Q: A phenylalanine on a loop, beside a helix rich in alanine, marks this site on the DUF1997 domain-containing protein from Synechococcus elongatus.

The target sequence is: MLSQFAASQTVDLAINQPTARGLQDYLRQSQRIVYTLFNRDQLQVLGDDVYRFEMRPLQFFSLQLRPIVDLAVWTDEAGILQIQSRDCQLRGLDLLAARFQLDLEGELLAESSHHLTGEARLKVEVQMPPLLRLTPRPMLEAAGNALLKGVLLTIRQQIQRRLVEDYLLWSQESFCSSALPPQSN

The starting minibinder, 67 residues long, is: SEEEERVRRRELLRELGHMLDIARRLGGEDREFYREAAERFVEVARRNVDDEEILEEFERRLREIPN

This is the structural model for those sequences.
Amino acid sequence: MLSQFAASQTVDLAINQPTARGLQDYLRQSQRIVYTLFNRDQLQVLGDDVYRFEMRPLQFFSLQLRPIVDLAVWTDEAGILQIQSRDCQLRGLDLLAARFQLDLEGELLAESSHHLTGEARLKVEVQMPPLLRLTPRPMLEAAGNALLKGVLLTIRQQIQRRLVEDYLLWSQESFCSSALPPQSN
Amino acid sequence: SEEEERVRRRELLRELGHMLDIARRLGGEDREFYREAAERFVEVARRNVDDEEILEEFERRLREIPN
């Protein structure tokens, strides 16, 4: 039985502190941002803006799932930080499913020098193992969509808690010099 | 089998409990998302679980989510 799950999440943050460097320039530090948002003990650099991320185990009914997702993270010519999944593996003793596909797409952009916005969309298609065949399909869908939403909410929390702090640190690190008097910022 | 049904019921209660716990800690669209997921879960459980005490508990927990 082939099942499909989906979730989406937005983020909208105001940054009210004065900064020496603009938010748009910070978003070009894609590798720094990856290391800020994800635990380094769960990451492996594969090169060419691609990172292998091993998630902590997730519980879904009686199943313990261990997703490993290859993520491309880069900033495009317009200055929008992009995240896009590539290969995905699902490790679990009884989850040698004939089909497992994960599609993550997300963006972060600076609406202004003080306003960060973004969106992420996560879709999963998987063939359910035999032990879940007796669970009614709408219950699997509700639980699966909730699981995906939880993953996206965790990422939003990391953006809200860690990214803003790192941006403020970054803006002061190498740009801190005796300032020329600015007109206004 | 009776044992298989008891295990299934325990798993269903666990999943509903997770969704409701998350919903109580959230607000706005996020809470509404989890409420809707829990409502669908309970609706299907009503047709598939033949234990009124468990169904009453599901219904009670669902009503306790703040609006």
């Amino acid at each position: 039985m082939l099942s499909q799950f989906a979730a989406s999440q937005t983020v909208d943050l105001a940054i009210n502190q004065p900064t020496a460097r603009g938010l748009q320039d910070y978003l070009r530090q894609s590798q720094r941002i990856v290391y800020t948002l994800f635990n380094r003990d769960q990451l492996q650099v594969l090169g060419d803006d691609v990172y292998r991320f091993e998630m902590r185990p997730l519980q879904f009914f009686s199943l313990q799932l261990r997703p490993i997702v290859d993520l491309a993270v880069w900033t495009d010519e317009a200055g929008i930080l992009q995240i896009q999944s590539r290969d995905c593996q699902l490790r679990g003793l009884d989850l040698l499913a004939a089909r497992f596909q994960l599609d993550l797409e997300g963006e972060l952009l600076a609406e202004s020098s003080h306003h960060l916005t973004g969106e992420a969309r996560l879709k999963v298609e998987v063939q359910m193992p035999p032990l879940l065949r007796l669970t009614p399909r709408p219950m699997l869908e509700a639980a699966g969509n909730a699981l995906l939403k939880g993953v996206l909410l965790t990422i939003r929390q990391q953006i809200q808690r860690r990214l803003v702090e790192d941006y403020l640190l970054w803006s002061q690190e190498s740009f801190c010099s005796s300032a020329l008097p600015p007109q206004s910022n | 089998s009776e044992e298989e049904e008891r295990v299934r019921r325990r798993e269903l209660l666990r999943e509903l409990g997770h969704m409701l716990d998350i919903a109580r800690r959230l607000g706005g669209e996020d809470r509404e998302f989890y409420r809707e997921a829990a409502e669908r879960f309970v609706e299907v459980a009503r047709r598939n679980v033949d234990d009124e005490e468990i169904l009453e508990e599901f219904e009670r927990r669902l009503r306790e989510i703040p609006n």

How do they meet?

A: The binder's first helix lies against that phenylalanine, target F61, and its second runs along the target from P136 to R156. All structures and binding effects here come from computation, not measurement. Each design modifies the best so far, called the parent.

Q: What does N48V do to the binder?

A: N48, in helix 2, rests against target P136. With valine, predicted binding is weaker. No reliable pose emerges, so contacts cannot explain why.

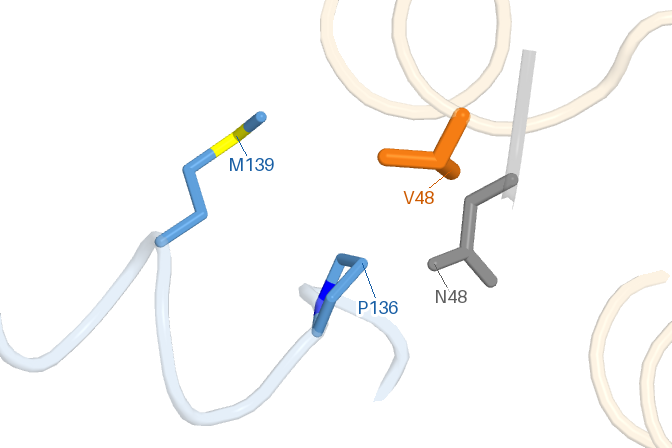
N48V near target P136 and M139, with the old side chain gray, the new one orange and target residues blue. The close-ups each come from a single predicted structure, whose polar contacts are dashed; some don't hold up in repeat predictions, and the text doesn't count them.

Q: What about E15P+A37S+N48Y?

A: E15, in helix 1, touches target F61 and hydrogen-bonds to its backbone, A37 grazes A142, and N48 meets P136. Computed binding goes up sharply, and this becomes the parent. P15 sits against target F61 and A143, Y48 covers P136, and S37 has no steady partner. Proline and tyrosine rings plausibly suit these nonpolar surfaces, though this design isolates no swap.

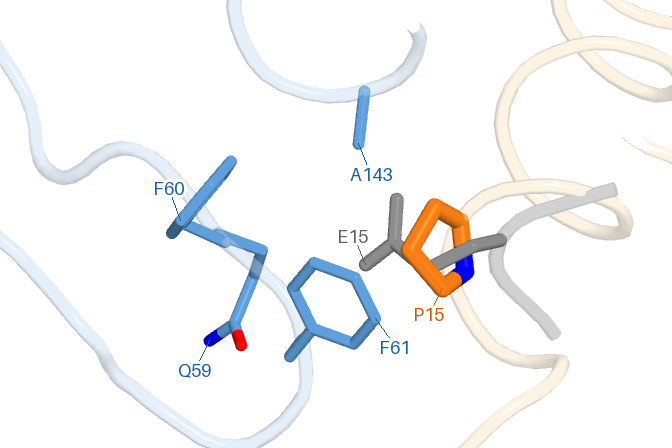
E15P beside target Q59, F60, F61 and A143.

Q: And L13P+M19Q+Y48L?

A: Binder L13 brushes target M139, M19 lies on A143 and A146, and Y48 on P136. The set is predicted to impair binding. P13 has no stable contact, Q19 keeps only A146, and L48 meets P136 and P138. Another proline may distort helix 1, but the blame could be shared.

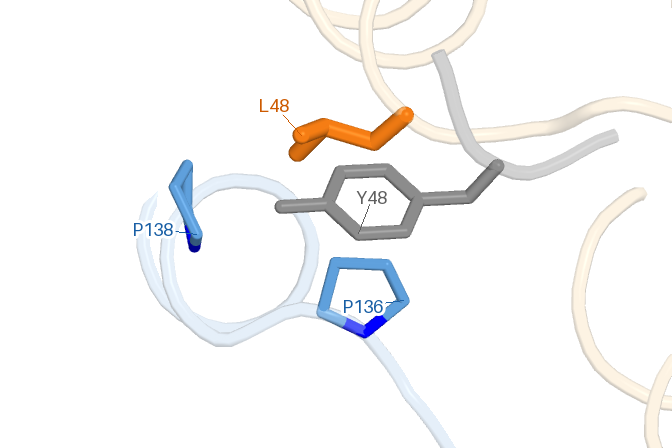
Y48L with target P136 and P138.

Q: How does E11D fare?

A: E11, in helix 1, only skims target F61 and S62. Predicted binding is much stronger, so the swap is kept. D11 settles against S62, while binder L12 gains F61 and R14 moves its packing from F61 to Q59. The charge is unchanged, so the shorter side chain probably fits the loop better.

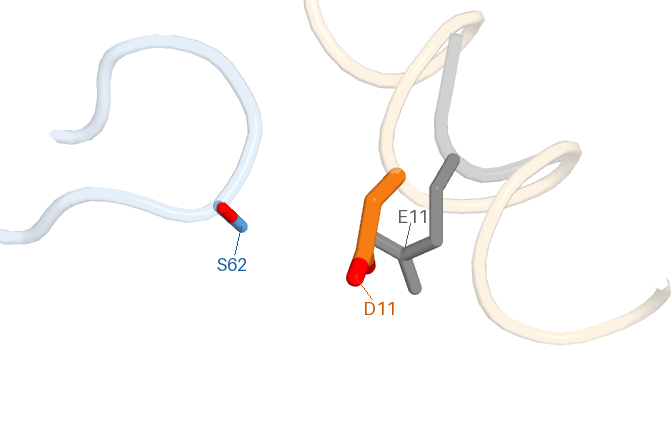
E11D next to target S62.

Q: What happens with P15E+F33L?

A: P15 contacts target F61 and A143, and F33, in helix 2, contacts A146 and K149. Computed binding drops steeply, leaving no dependable pose to interpret.

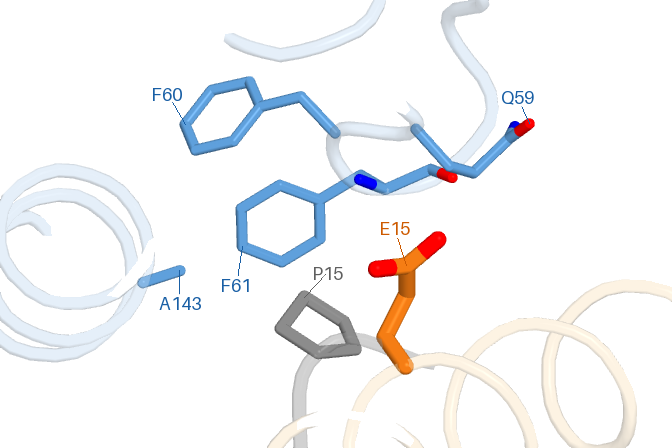
P15E laid onto the parent's pose, near target Q59, F60, F61 and A143.

Q: And P15E+D30N+F33L?

A: This also replaces binder D30, which touches target L153 and forms a salt bridge with R156. Predicted binding is again far weaker than the parent's. The placement is uncertain, so contacts offer no explanation.

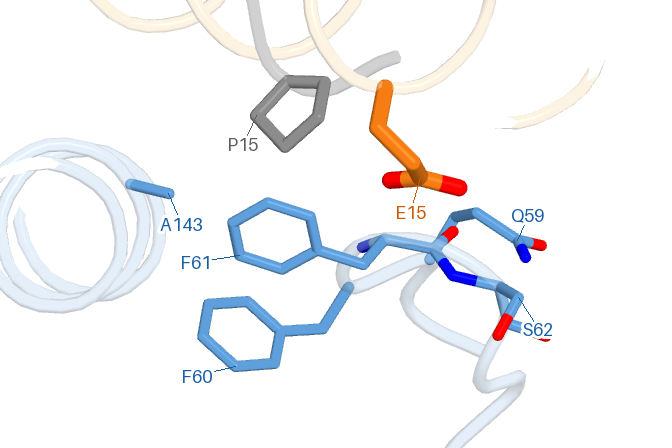
P15E overlaid on the parent's pose, with target Q59 to S62 and A143.

Q: What of R14I+P15L+L26Y?

A: Binder R14 lies against target Q59 and hydrogen-bonds to the F61 backbone. P15 meets F61 and A143, and L26, in the loop after helix 1, grazes L153. Together the swaps are predicted to impair binding severely. Without a trustworthy pose, the cause stays open.

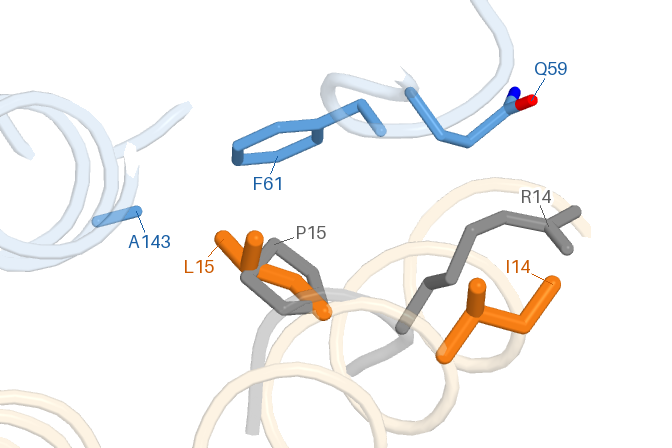
P15L and R14I near target Q59, F61 and A143.

Q: How about P15E+L16M?

A: Unlike its neighbor P15, binder L16 has no steady target contact. Computed binding goes down a long way. M16 stays unengaged, and E15 touches target F61 and A143 and bonds to the F61 backbone. Binder R14 loses its own bond there and its Q59 contact, which suggests an unfavorable trade.

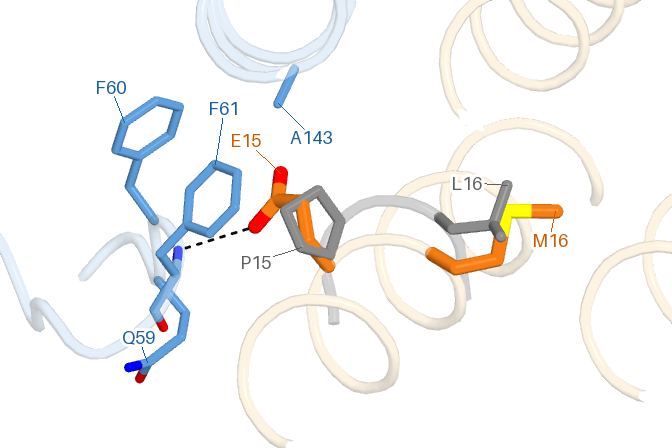
P15E and L16M with target Q59, F60, F61 and A143.

Q: What does L12I+L26A+V44T give?

A: Binder L12 rests on target F61 and M139, L26 skims L153, and V44, in helix 2, meets P136, P138 and M139. Predicted binding is weaker. I12 hardly reaches its partners and A26 has none, while T44 keeps those of valine. Looser packing and a hydroxyl in a nonpolar patch may both contribute.

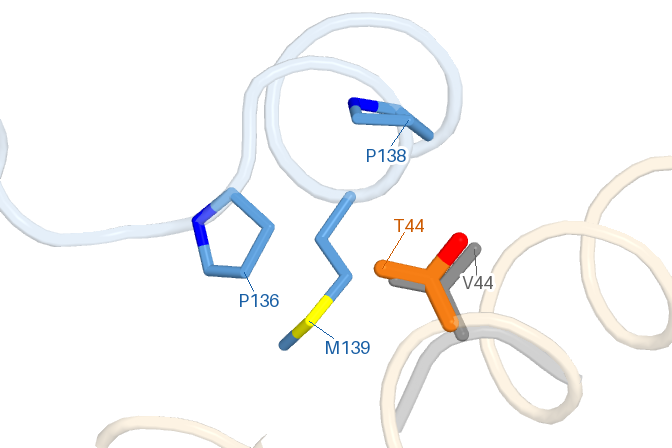
V44T against target P136, P138 and M139.

Q: And F33Q+V44Q+A45N?

A: Along helix 2, F33 touches target A146 and K149, V44 the patch around P138, and A45 M139. Computed binding falls heavily. The binder shifts: Q33 meets K149 and L153, Q44 merely brushes A142, and N45 bonds to the M139 backbone. The amides probably make poor substitutes for hydrophobic packing.

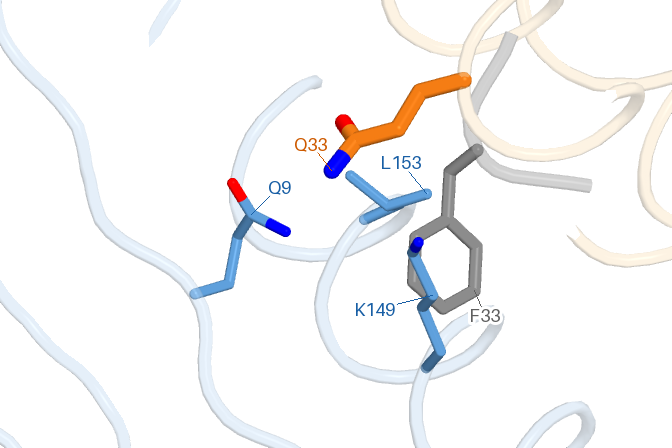
F33Q near target Q9, K149 and L153, with the old binder laid onto the new pose.

Q: What about L12Q+V44I+A45E?

A: Binder L12, V44 and A45 all touch target M139. Predicted binding is much weaker. Q12 only grazes F61 and T135, I44 loses P136, and E45 lies against M139. Polar groups around that methionine are a plausible cost, though the swaps are not separated.

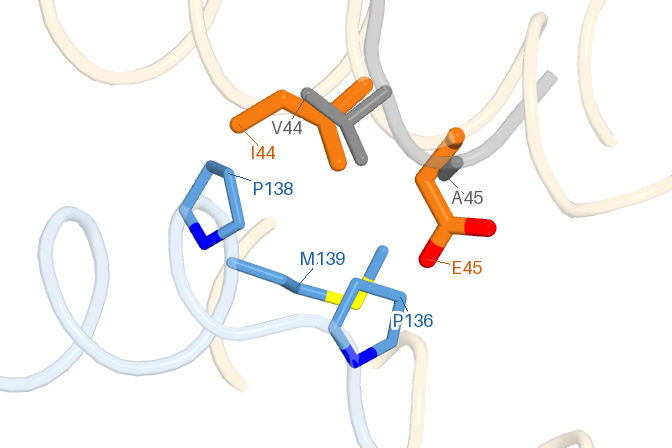
V44I and A45E beside target P136, P138 and M139.

Q: What does P15E do alone?

A: It removes the proline from target F61 and A143, and computed binding goes down sharply. E15 bonds to the F61 backbone but misses A143, while binder L12 loses F61 and R14 loses Q59. In this parent, proline seems to seat its neighbors better.

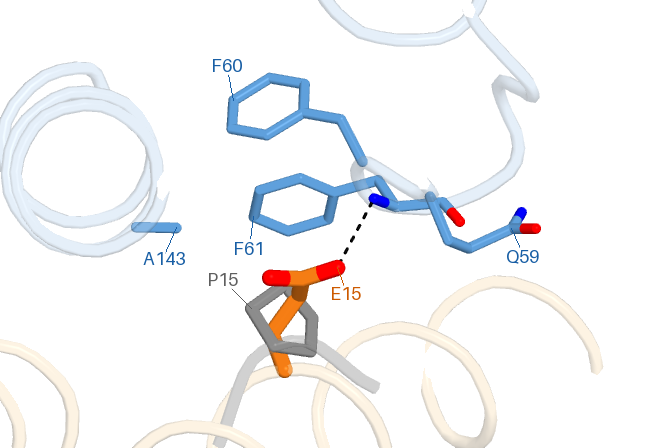
P15E facing target Q59, F60, F61 and A143.

Q: And R14L?

A: R14 supplies the contact with target Q59 and a hydrogen bond to the F61 backbone. Leucine is predicted to impair binding greatly. L14 lies on F61 and S62, and binder L12 loses F61. Here the new packing apparently cannot replace what is lost.

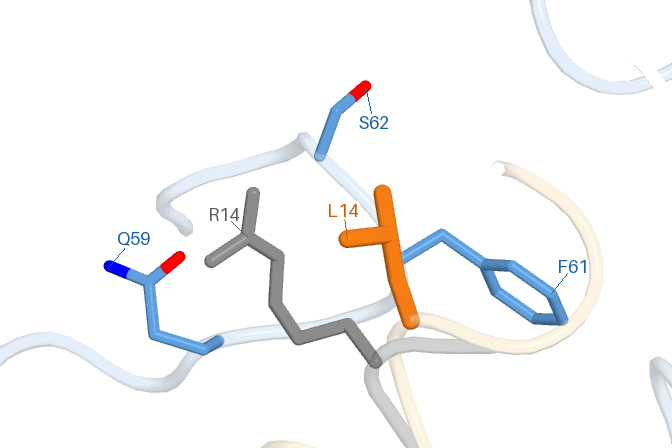
R14L with target Q59, F61 and S62.

Q: How does R14L+D30N fare?

A: Besides R14's bond to the loop, this gives up D30's salt bridge to target R156. Predicted binding is stronger, and both swaps enter the parent. In a shifted pose, L14 meets F61 and S62, N30 hydrogen-bonds to R156 and Q160, and the backbones of binder R25 and G27 bond to target Q157. Comparison with R14L alone credits D30N in this setting, probably through that polar network.

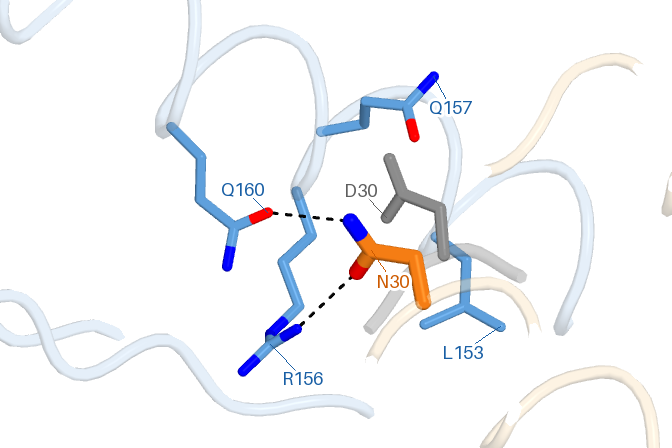
D30N among target L153, R156, Q157 and Q160, with the old binder laid onto the new pose.

Q: What happens with P15E+G28P+E59R?

A: P15 still touches target F61 and A143. Binder G28, starting helix 2, and E59, in helix 3, have no steady target contact. Computed binding goes up, and all three are carried forward. E15 keeps proline's partners and bonds to the F61 backbone, while binder E4 and V7 gain target L134. P28 and R59 remain unengaged. Perhaps glutamate fits once R14 no longer claims that backbone, but the other swaps may help indirectly.

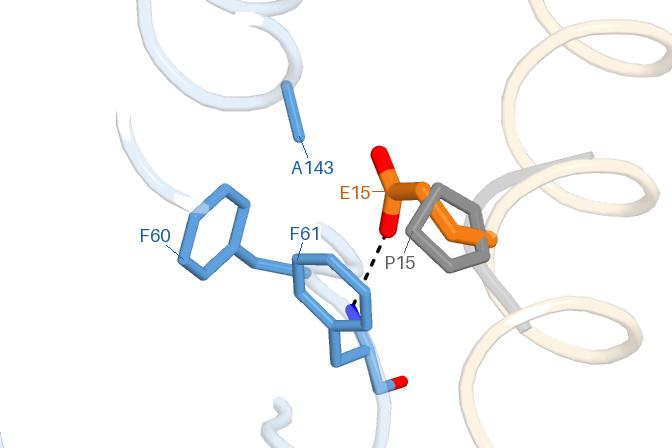
P15E near target F60, F61 and A143.

Q: And E4S?

A: E4, early in helix 1, leans on target L134. Predicted binding is essentially unchanged, and the parent stays. S4 scarcely reaches L134, suggesting that this contact matters little.

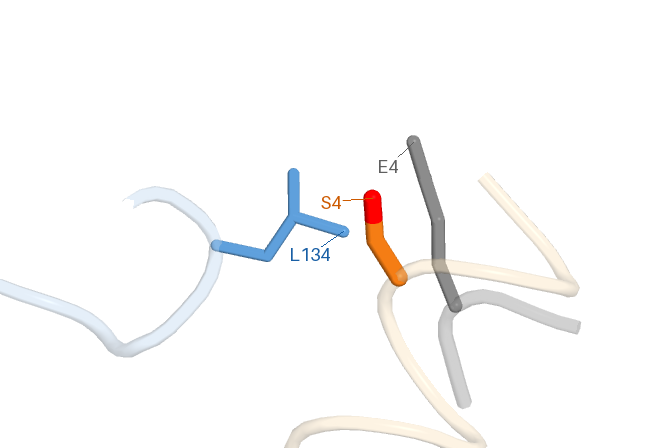
E4S beside target L134.

Q: What about L12Q+R25A+F41Y?

A: Binder L12 now skims target M139, R25 bonds through its backbone to Q157, and F41, in helix 2, nestles among F61, M139, A142 and A143. Computed binding plunges, with no reliable pose. Burying a tyrosine hydroxyl could be costly, but L12Q and R25A cannot be cleared.

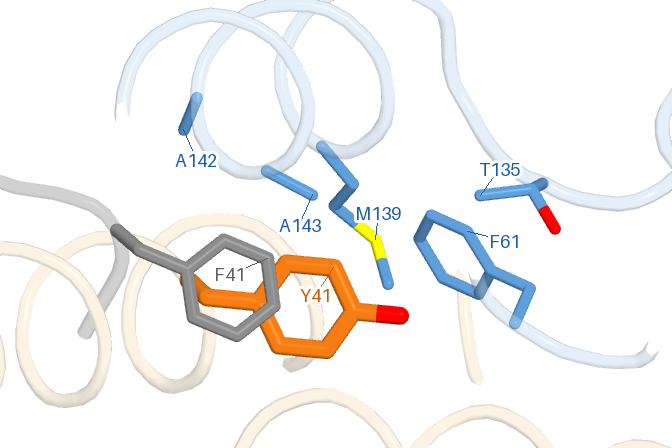
F41Y amid target F61, T135, M139, A142 and A143.

Q: Which design comes out best overall?

A: The one carrying E11D+R14L+G28P+D30N+A37S+N48Y+E59R, with position 15 back to glutamate. Its predicted binding is far stronger than the starting design's, and its interface is modelled with confidence.

Its sequence is: SEEEERVRRRDLLLELGHMLDIARRLGPENREFYRESAERFVEVARRYVDDEEILEEFRRRLREIPN

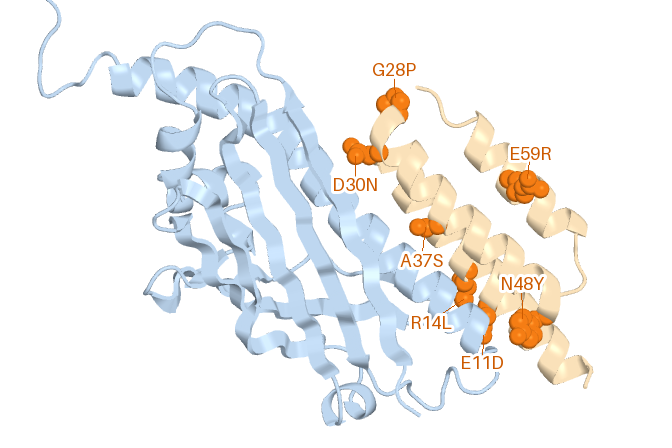
The final complex, with the target pale blue, the binder pale orange and side chains that differ from the start as orange spheres.

Q: So what does this target want from a binder?

A: The predictions favor a nonpolar center. Binder F41 sits between target F61 and M139, with V44, A45 and Y48 covering the patch from P136 to M139, and F33 and Y34 against L153. Support for these comes mostly from contacts and combined swaps.

At the target's F61 loop, they favor a short acidic side chain at binder position 11, and either R14 with P15, or L14 together with N30, whose amide bonds to target R156 and Q160 at the far edge. E15 appears in an improvement only on the L14 and N30 background, alongside P28 and R59.

They disfavor valine in place of N48, and combinations that put polar groups at binder positions 12, 41, 44 or 45. Above all, they warn against judging positions 14, 15 and 30 apart from the rest of the binder.